Biochemist: What sequences are we starting with?

Structural biologist: The target is a bacterial nitroreductase: MLKEAMYKRHSRRSYLREKLRDEDAAFLKERIHMYNQKHGLHMKLVCGHPEIFKGFRNSYGMFHNVENFIMMMGNSRDVYMQEKLGYFGERLILEAVERNMGTCWVGGTFAKDALKPYVKEDEKLYCVIAIGYTAHKKTLKEQLISHATRRRGKTVEEMSDITAHSPDWMKNGMEAVQLAPSALFKQPVRFRQEKDRVYAEVAHTDSFEMVDLGIAMLHFEIGAQKGTWTWGNPAVYEKK

The starting design is a 69-residue minibinder: DEEEFIKEFQEFLKENKDEFGLSEEEYEKLLKNFTDFFENGDDGSVDETDMDLLFDFFYKFIEKVILWV

Biochemist: Where do they meet?

Structural biologist: The binder's three helices gather around a target helix running from Leu140 to Arg152, and also touch the target loop containing Tyr60 and Met62. The binder's tail reaches toward target Trp105 and residues 181 to 184. Every structure and outcome here is a computed view of the interface, with no laboratory measurement behind it.

Biochemist: What happens with glutamate 2 to aspartate plus glutamate 8 to serine, in the first helix?

Structural biologist: The design outperforms the start in silico and becomes the baseline. Glu2 hydrogen-bonds to the backbone of target Leu140 and Lys141, whereas the shorter Asp2 only grazes Lys141. Ser8 lies against target Tyr60, as Glu8 does. The contacts don't explain the gain, and neither swap can take sole credit.

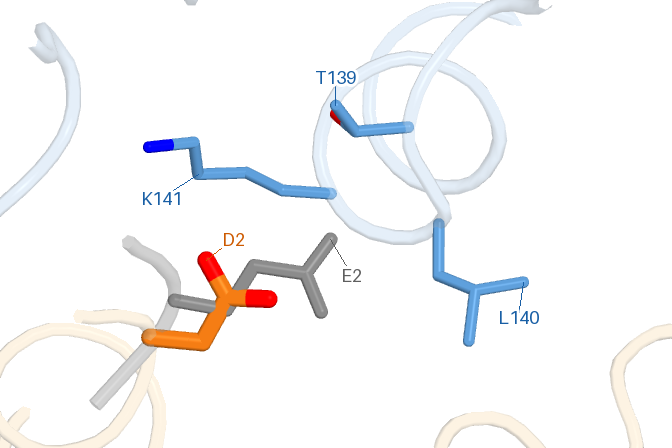
Glutamate 2 to aspartate near target Leu140 and Lys141, with the old side chain gray, the new one orange and target residues blue. Here and below, any dashes link polar atoms that lie close in one sampled model; a bond that most other predictions lack is treated as absent in the text.

Biochemist: What about tyrosine 59 to lysine, in the third helix?

Structural biologist: It underperforms badly in silico. Tyr59 rests on target Thr149 and Arg152 and hydrogen-bonds to the Leu184 backbone. With lysine, no reliable binding arrangement emerges. Losing the ring and putting positive charge beside an arginine may both hurt.

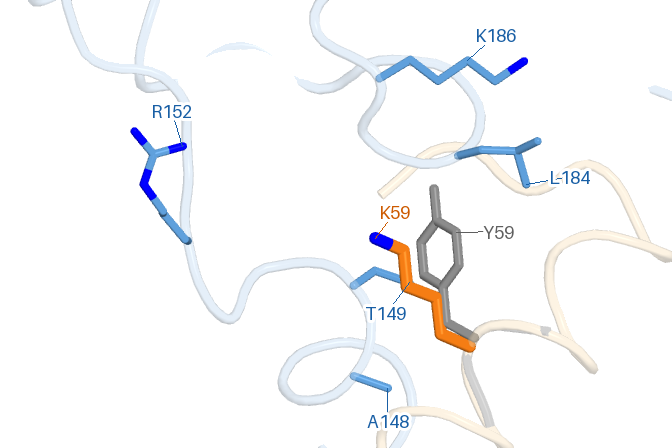
Tyrosine 59 to lysine, with target Thr149, Arg152 and Leu184.

Biochemist: And isoleucine 62 to asparagine with glutamate 63 to aspartate?

Structural biologist: That pair falls far below the baseline, with no dependable predicted placement. Ile62 contacts target Met62, while Glu63 just brushes target Leu184. A polar amide in a greasy spot is my suspect, but the swaps aren't separated.

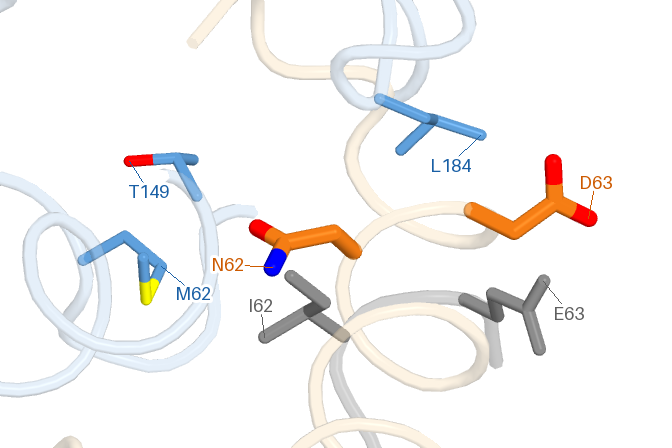
Isoleucine 62 to asparagine and glutamate 63 to aspartate, with target Met62, Thr149 and Leu184.

Biochemist: How does isoleucine 62 to leucine fare?

Structural biologist: It outperforms in silico and is carried forward. Leucine keeps the contact with target Met62 and adds target Ile145. It is just as hydrophobic but branches farther from the backbone, which probably fits this surface better.

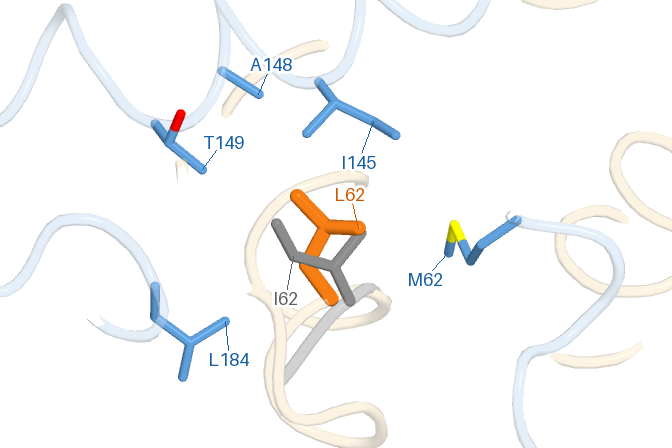
Isoleucine 62 to leucine, with target Met62 and Ile145.

Biochemist: Aspartate 56 to glutamine, together with tryptophan 68 to leucine in the tail?

Structural biologist: The design comes out level, so the baseline stays. Neutral Gln56 loses the salt bridges to target Arg151 and Arg152. Leu68 still touches target Trp105, Val106 and Phe208, but gives up Pro181, Ser182, Val211 and hydrogen bonds to Ser11 and Asp212. The contacts don't show why so much can go without a penalty.

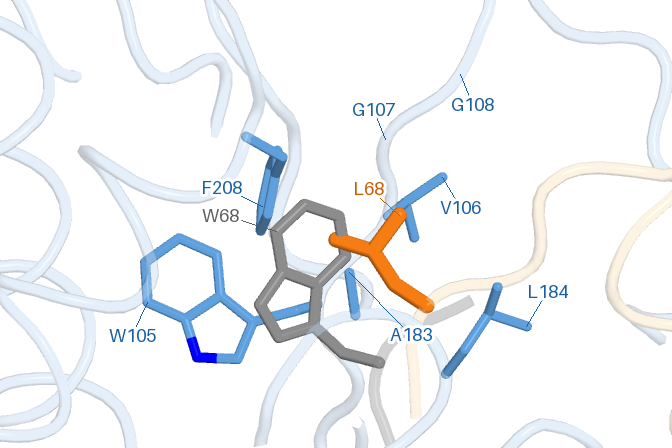
Tryptophan 68 to leucine, with target Trp105, Val106 and Phe208.

Biochemist: What does tyrosine 59 to tryptophan do?

Structural biologist: In silico it underperforms by a wide margin. Tryptophan keeps target Thr149 and Arg152 and lies against Ala148 and Leu184, while binder Lys64 gains target Tyr60. However, the hydrogen bond to Leu184 disappears. Being aromatic seems insufficient here, and tyrosine's size or hydroxyl may matter.

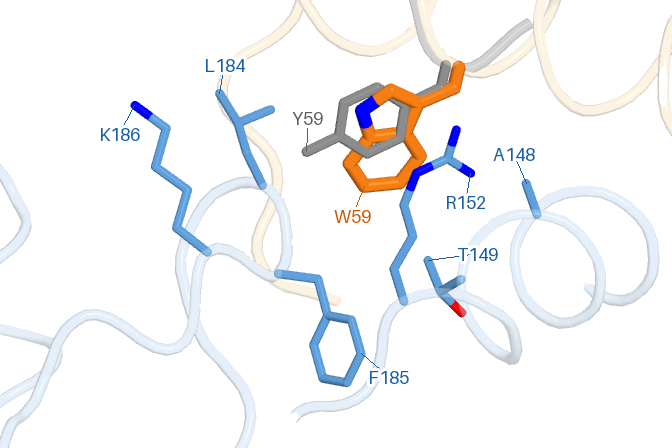
Tyrosine 59 to tryptophan, with target Ala148, Thr149, Arg152 and Leu184.

Biochemist: And leucine 67 to histidine, in the tail?

Structural biologist: It ties with the baseline and isn't kept. Histidine retains the backbone hydrogen bond with target Leu184, packs against that residue and bonds to target Arg13. Its neighbors add backbone bonds to target Gly107 and Trp105. But both position 67 and binder Phe61 lose target Met62, so gains and losses may cancel.

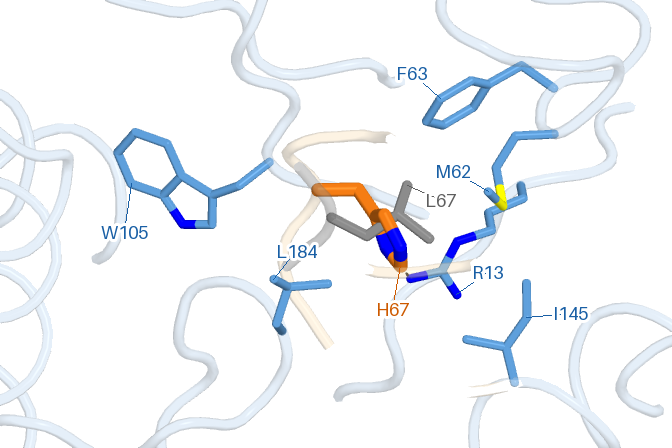
Leucine 67 to histidine, with target Arg13, Met62 and Leu184.

Biochemist: Back in the first helix, what about phenylalanine 5 to aspartate?

Structural biologist: This design underperforms severely in silico. Phe5 bridges target Gly61 and Met62 in the loop and Lys141 and Leu144 in the helix. With aspartate, the binder's placement is uncertain. A small, charged side chain presumably cannot fill that largely nonpolar space.

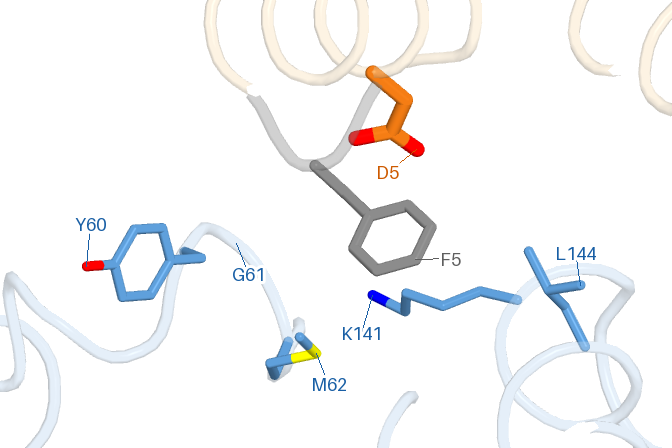
Phenylalanine 5 to aspartate, laid onto the earlier design's pose, with target Gly61, Met62, Lys141 and Leu144.

Biochemist: Glutamate 19 to serine with phenylalanine 55 to leucine?

Structural biologist: Together they outperform in silico, and both join the baseline. Position 19, in the first helix, has no lasting target contact either way. In the third helix, Leu55 keeps target His147, Ala148 and Arg151 but no longer reaches Leu144. A smaller side chain might sit more comfortably, though either swap could be responsible.

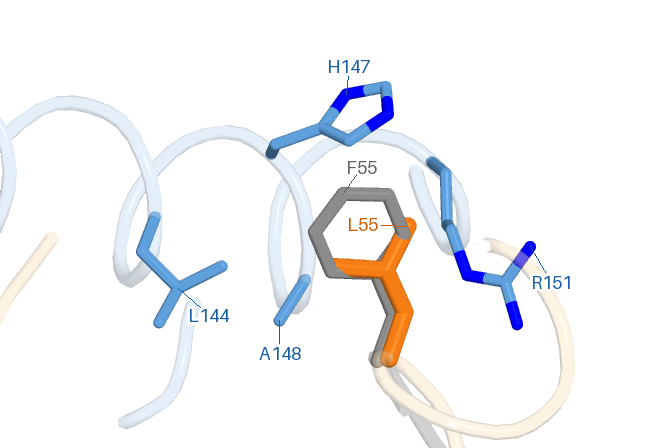
Phenylalanine 55 to leucine, with target Leu144, His147, Ala148 and Arg151.

Biochemist: What comes of leucine 67 to proline?

Structural biologist: We get a new baseline, since it outperforms in silico. Proline keeps target Met62 and the backbone bond with Leu184, and now packs against Leu184 too. Binder Tyr59 also settles against Leu184, Val69 reaches target Arg150, and Asp1 bonds to target His64. Proline's ring restricts the backbone, perhaps holding the tail in a suitable shape.

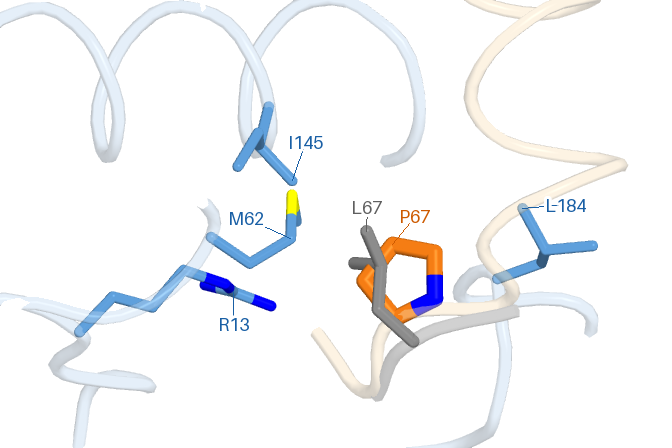
Leucine 67 to proline, with target Met62 and Leu184.

Biochemist: Aspartate 56 to glutamate?

Structural biologist: The predicted outcome is essentially unchanged, and aspartate stays. Despite its matching charge, glutamate loses both salt bridges, to target Arg151 and Arg152, and only skims Arg151. As with glutamine, those bridges look dispensable.

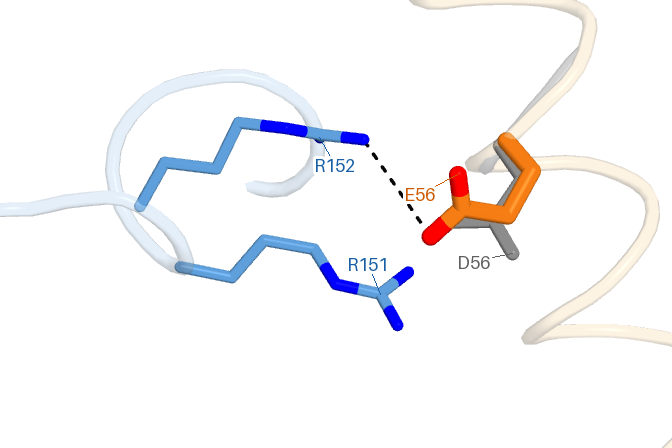
Aspartate 56 to glutamate, with target Arg151 and Arg152.

Biochemist: And leucine 55 to lysine?

Structural biologist: It is on a par with the baseline, so leucine remains. Lysine holds target Ala148 and Arg151 but drops His147, and binder Pro67 loses its packing against target Leu184. Lysine's hydrocarbon stem may stand in for leucine.

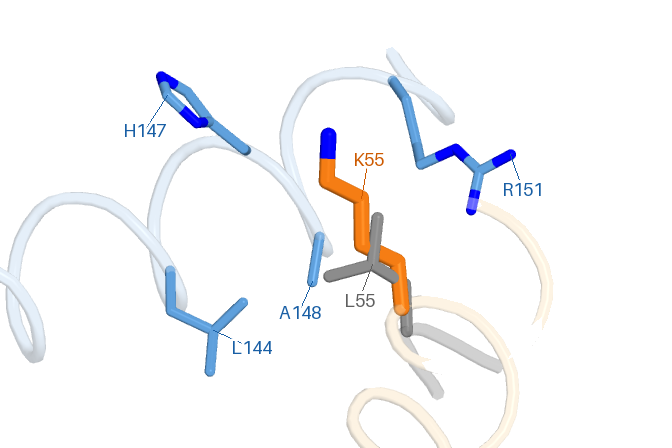
Leucine 55 to lysine, with target His147, Ala148 and Arg151.

Biochemist: What about reversing a charge, glutamate 63 to lysine?

Structural biologist: That makes no clear difference in silico and isn't adopted. Both side chains lie against target Leu184, though binder Asp1 loses its bond to target His64. The contact at 63 probably uses the carbon chain, whatever the charge at its tip.

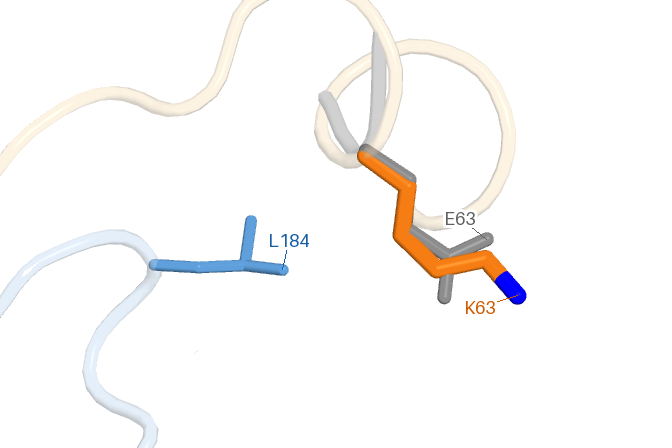
Glutamate 63 to lysine, with target Leu184.

Biochemist: Aspartate 1 to glutamate, at the amino terminus?

Structural biologist: The design matches the baseline, which stands. Asp1 touches and hydrogen-bonds to target His64, while Glu1 scarcely meets it. A bond from a mobile chain end may be worth little.

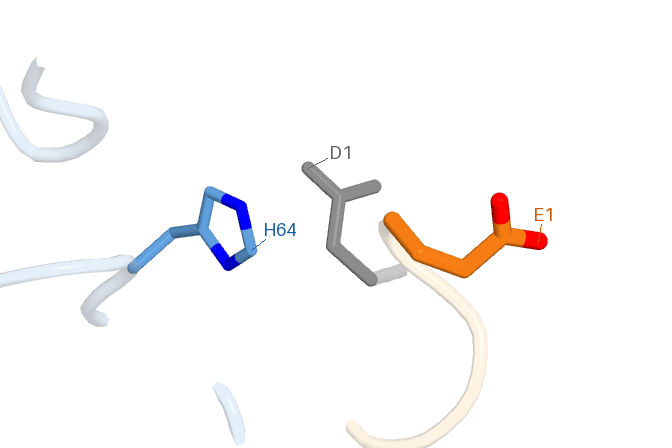
Aspartate 1 to glutamate, with target His64.

Biochemist: In the second helix, how does phenylalanine 37 to isoleucine do?

Structural biologist: About equally well in silico, so it isn't kept. Phe37 leans on target Leu140 and Leu144, which isoleucine hardly reaches, and the bond from binder Asp1 to target His64 goes too. The ring's packing alone seems to add little.

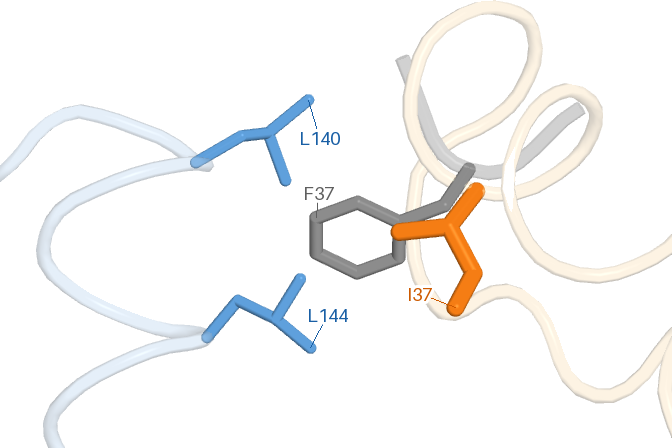
Phenylalanine 37 to isoleucine, with target Leu140 and Leu144.

Biochemist: Phenylalanine 34 to histidine, in the same helix?

Structural biologist: It neither outperforms nor underperforms in silico, and the baseline holds. The smaller, more polar ring keeps only a faint contact with target Leu144. Other binder residues cover that leucine, which may cushion the loss.

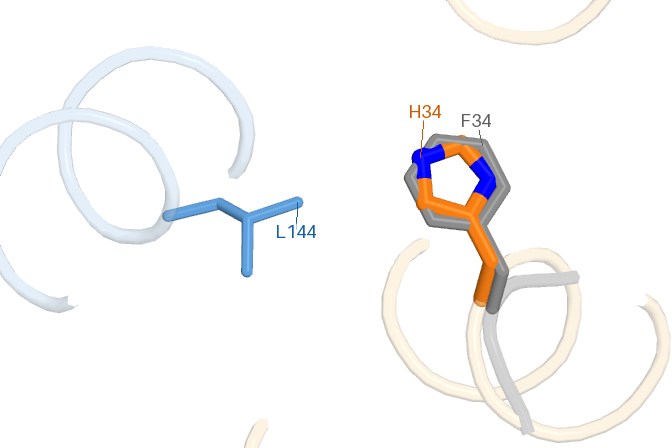
Phenylalanine 34 to histidine, with target Leu144.

Biochemist: What about tyrosine 59 to arginine with leucine 62 to phenylalanine?

Structural biologist: The pair underperforms heavily in silico, without a trustworthy placement. In the baseline, Tyr59 covers target Thr149, Arg152 and Leu184, and Leu62 meets target Ile145. The lysine and tryptophan results make losing tyrosine a likely cause, but the bulkier Phe62 could also crowd the interface.

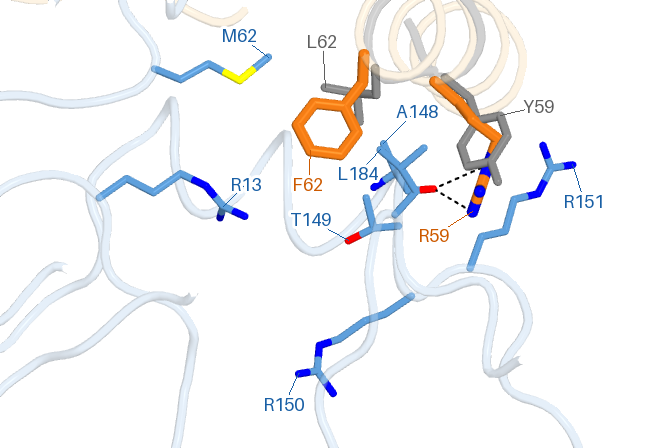
Tyrosine 59 to arginine and leucine 62 to phenylalanine, with target Met62, Thr149 and Leu184.

Biochemist: And phenylalanine 37 to tyrosine?

Structural biologist: This swap outperforms the baseline in silico and is kept. Tyrosine preserves the packing against target Leu140 and Leu144 and adds hydrogen bonds to their backbone. Since the hydroxyl is the only chemical difference, those bonds plausibly explain the gain.

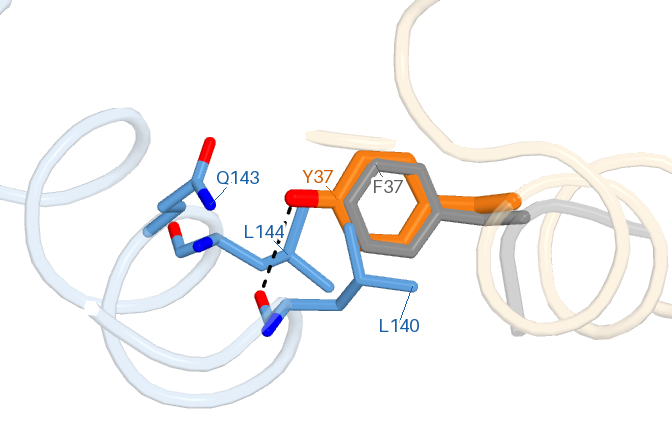
Phenylalanine 37 to tyrosine, with target Leu140 and Leu144.

Biochemist: Which design is best overall?

Structural biologist: That one. It far outperforms the start in silico, with a confidently predicted interface, and carries Asp2, Ser8, Ser19, Tyr37, Leu55, Leu62 and Pro67.

Its sequence is: DDEEFIKSFQEFLKENKDSFGLSEEEYEKLLKNFTDYFENGDDGSVDETDMDLLLDFFYKFLEKVIPWV

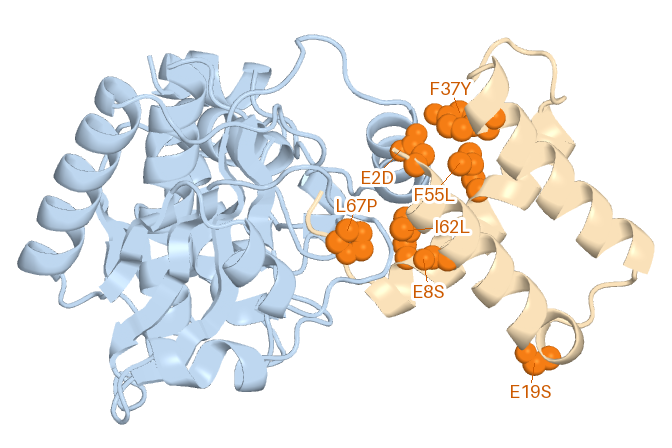
The final complex, with the target pale blue, the binder pale orange and side chains that differ from the start as orange spheres.

Biochemist: So what does this target want from a binder?

Structural biologist: The predictions favor nonpolar coverage of its helix and neighboring loop, with a few well-placed hydrogen bonds. On the binder, that means phenylalanine at 5, tyrosine at 59, leucine at 62 against target Ile145, tyrosine at 37 to reach the target backbone, and proline at 67 beside target Leu184. Binder Phe38 and Phe58 also cover the helix, though neither is varied.

Binder positions 1, 34, 55, 56 and 63 tolerate the alternatives tried, and even Trp68 gives way to leucine in a paired swap, so extensive contacts don't prove a residue essential. The predictions argue against aspartate at 5 and against replacing Tyr59, whether with a positive charge or a larger ring. Asparagine or phenylalanine at 62 also deserves caution, although each appears only alongside another swap.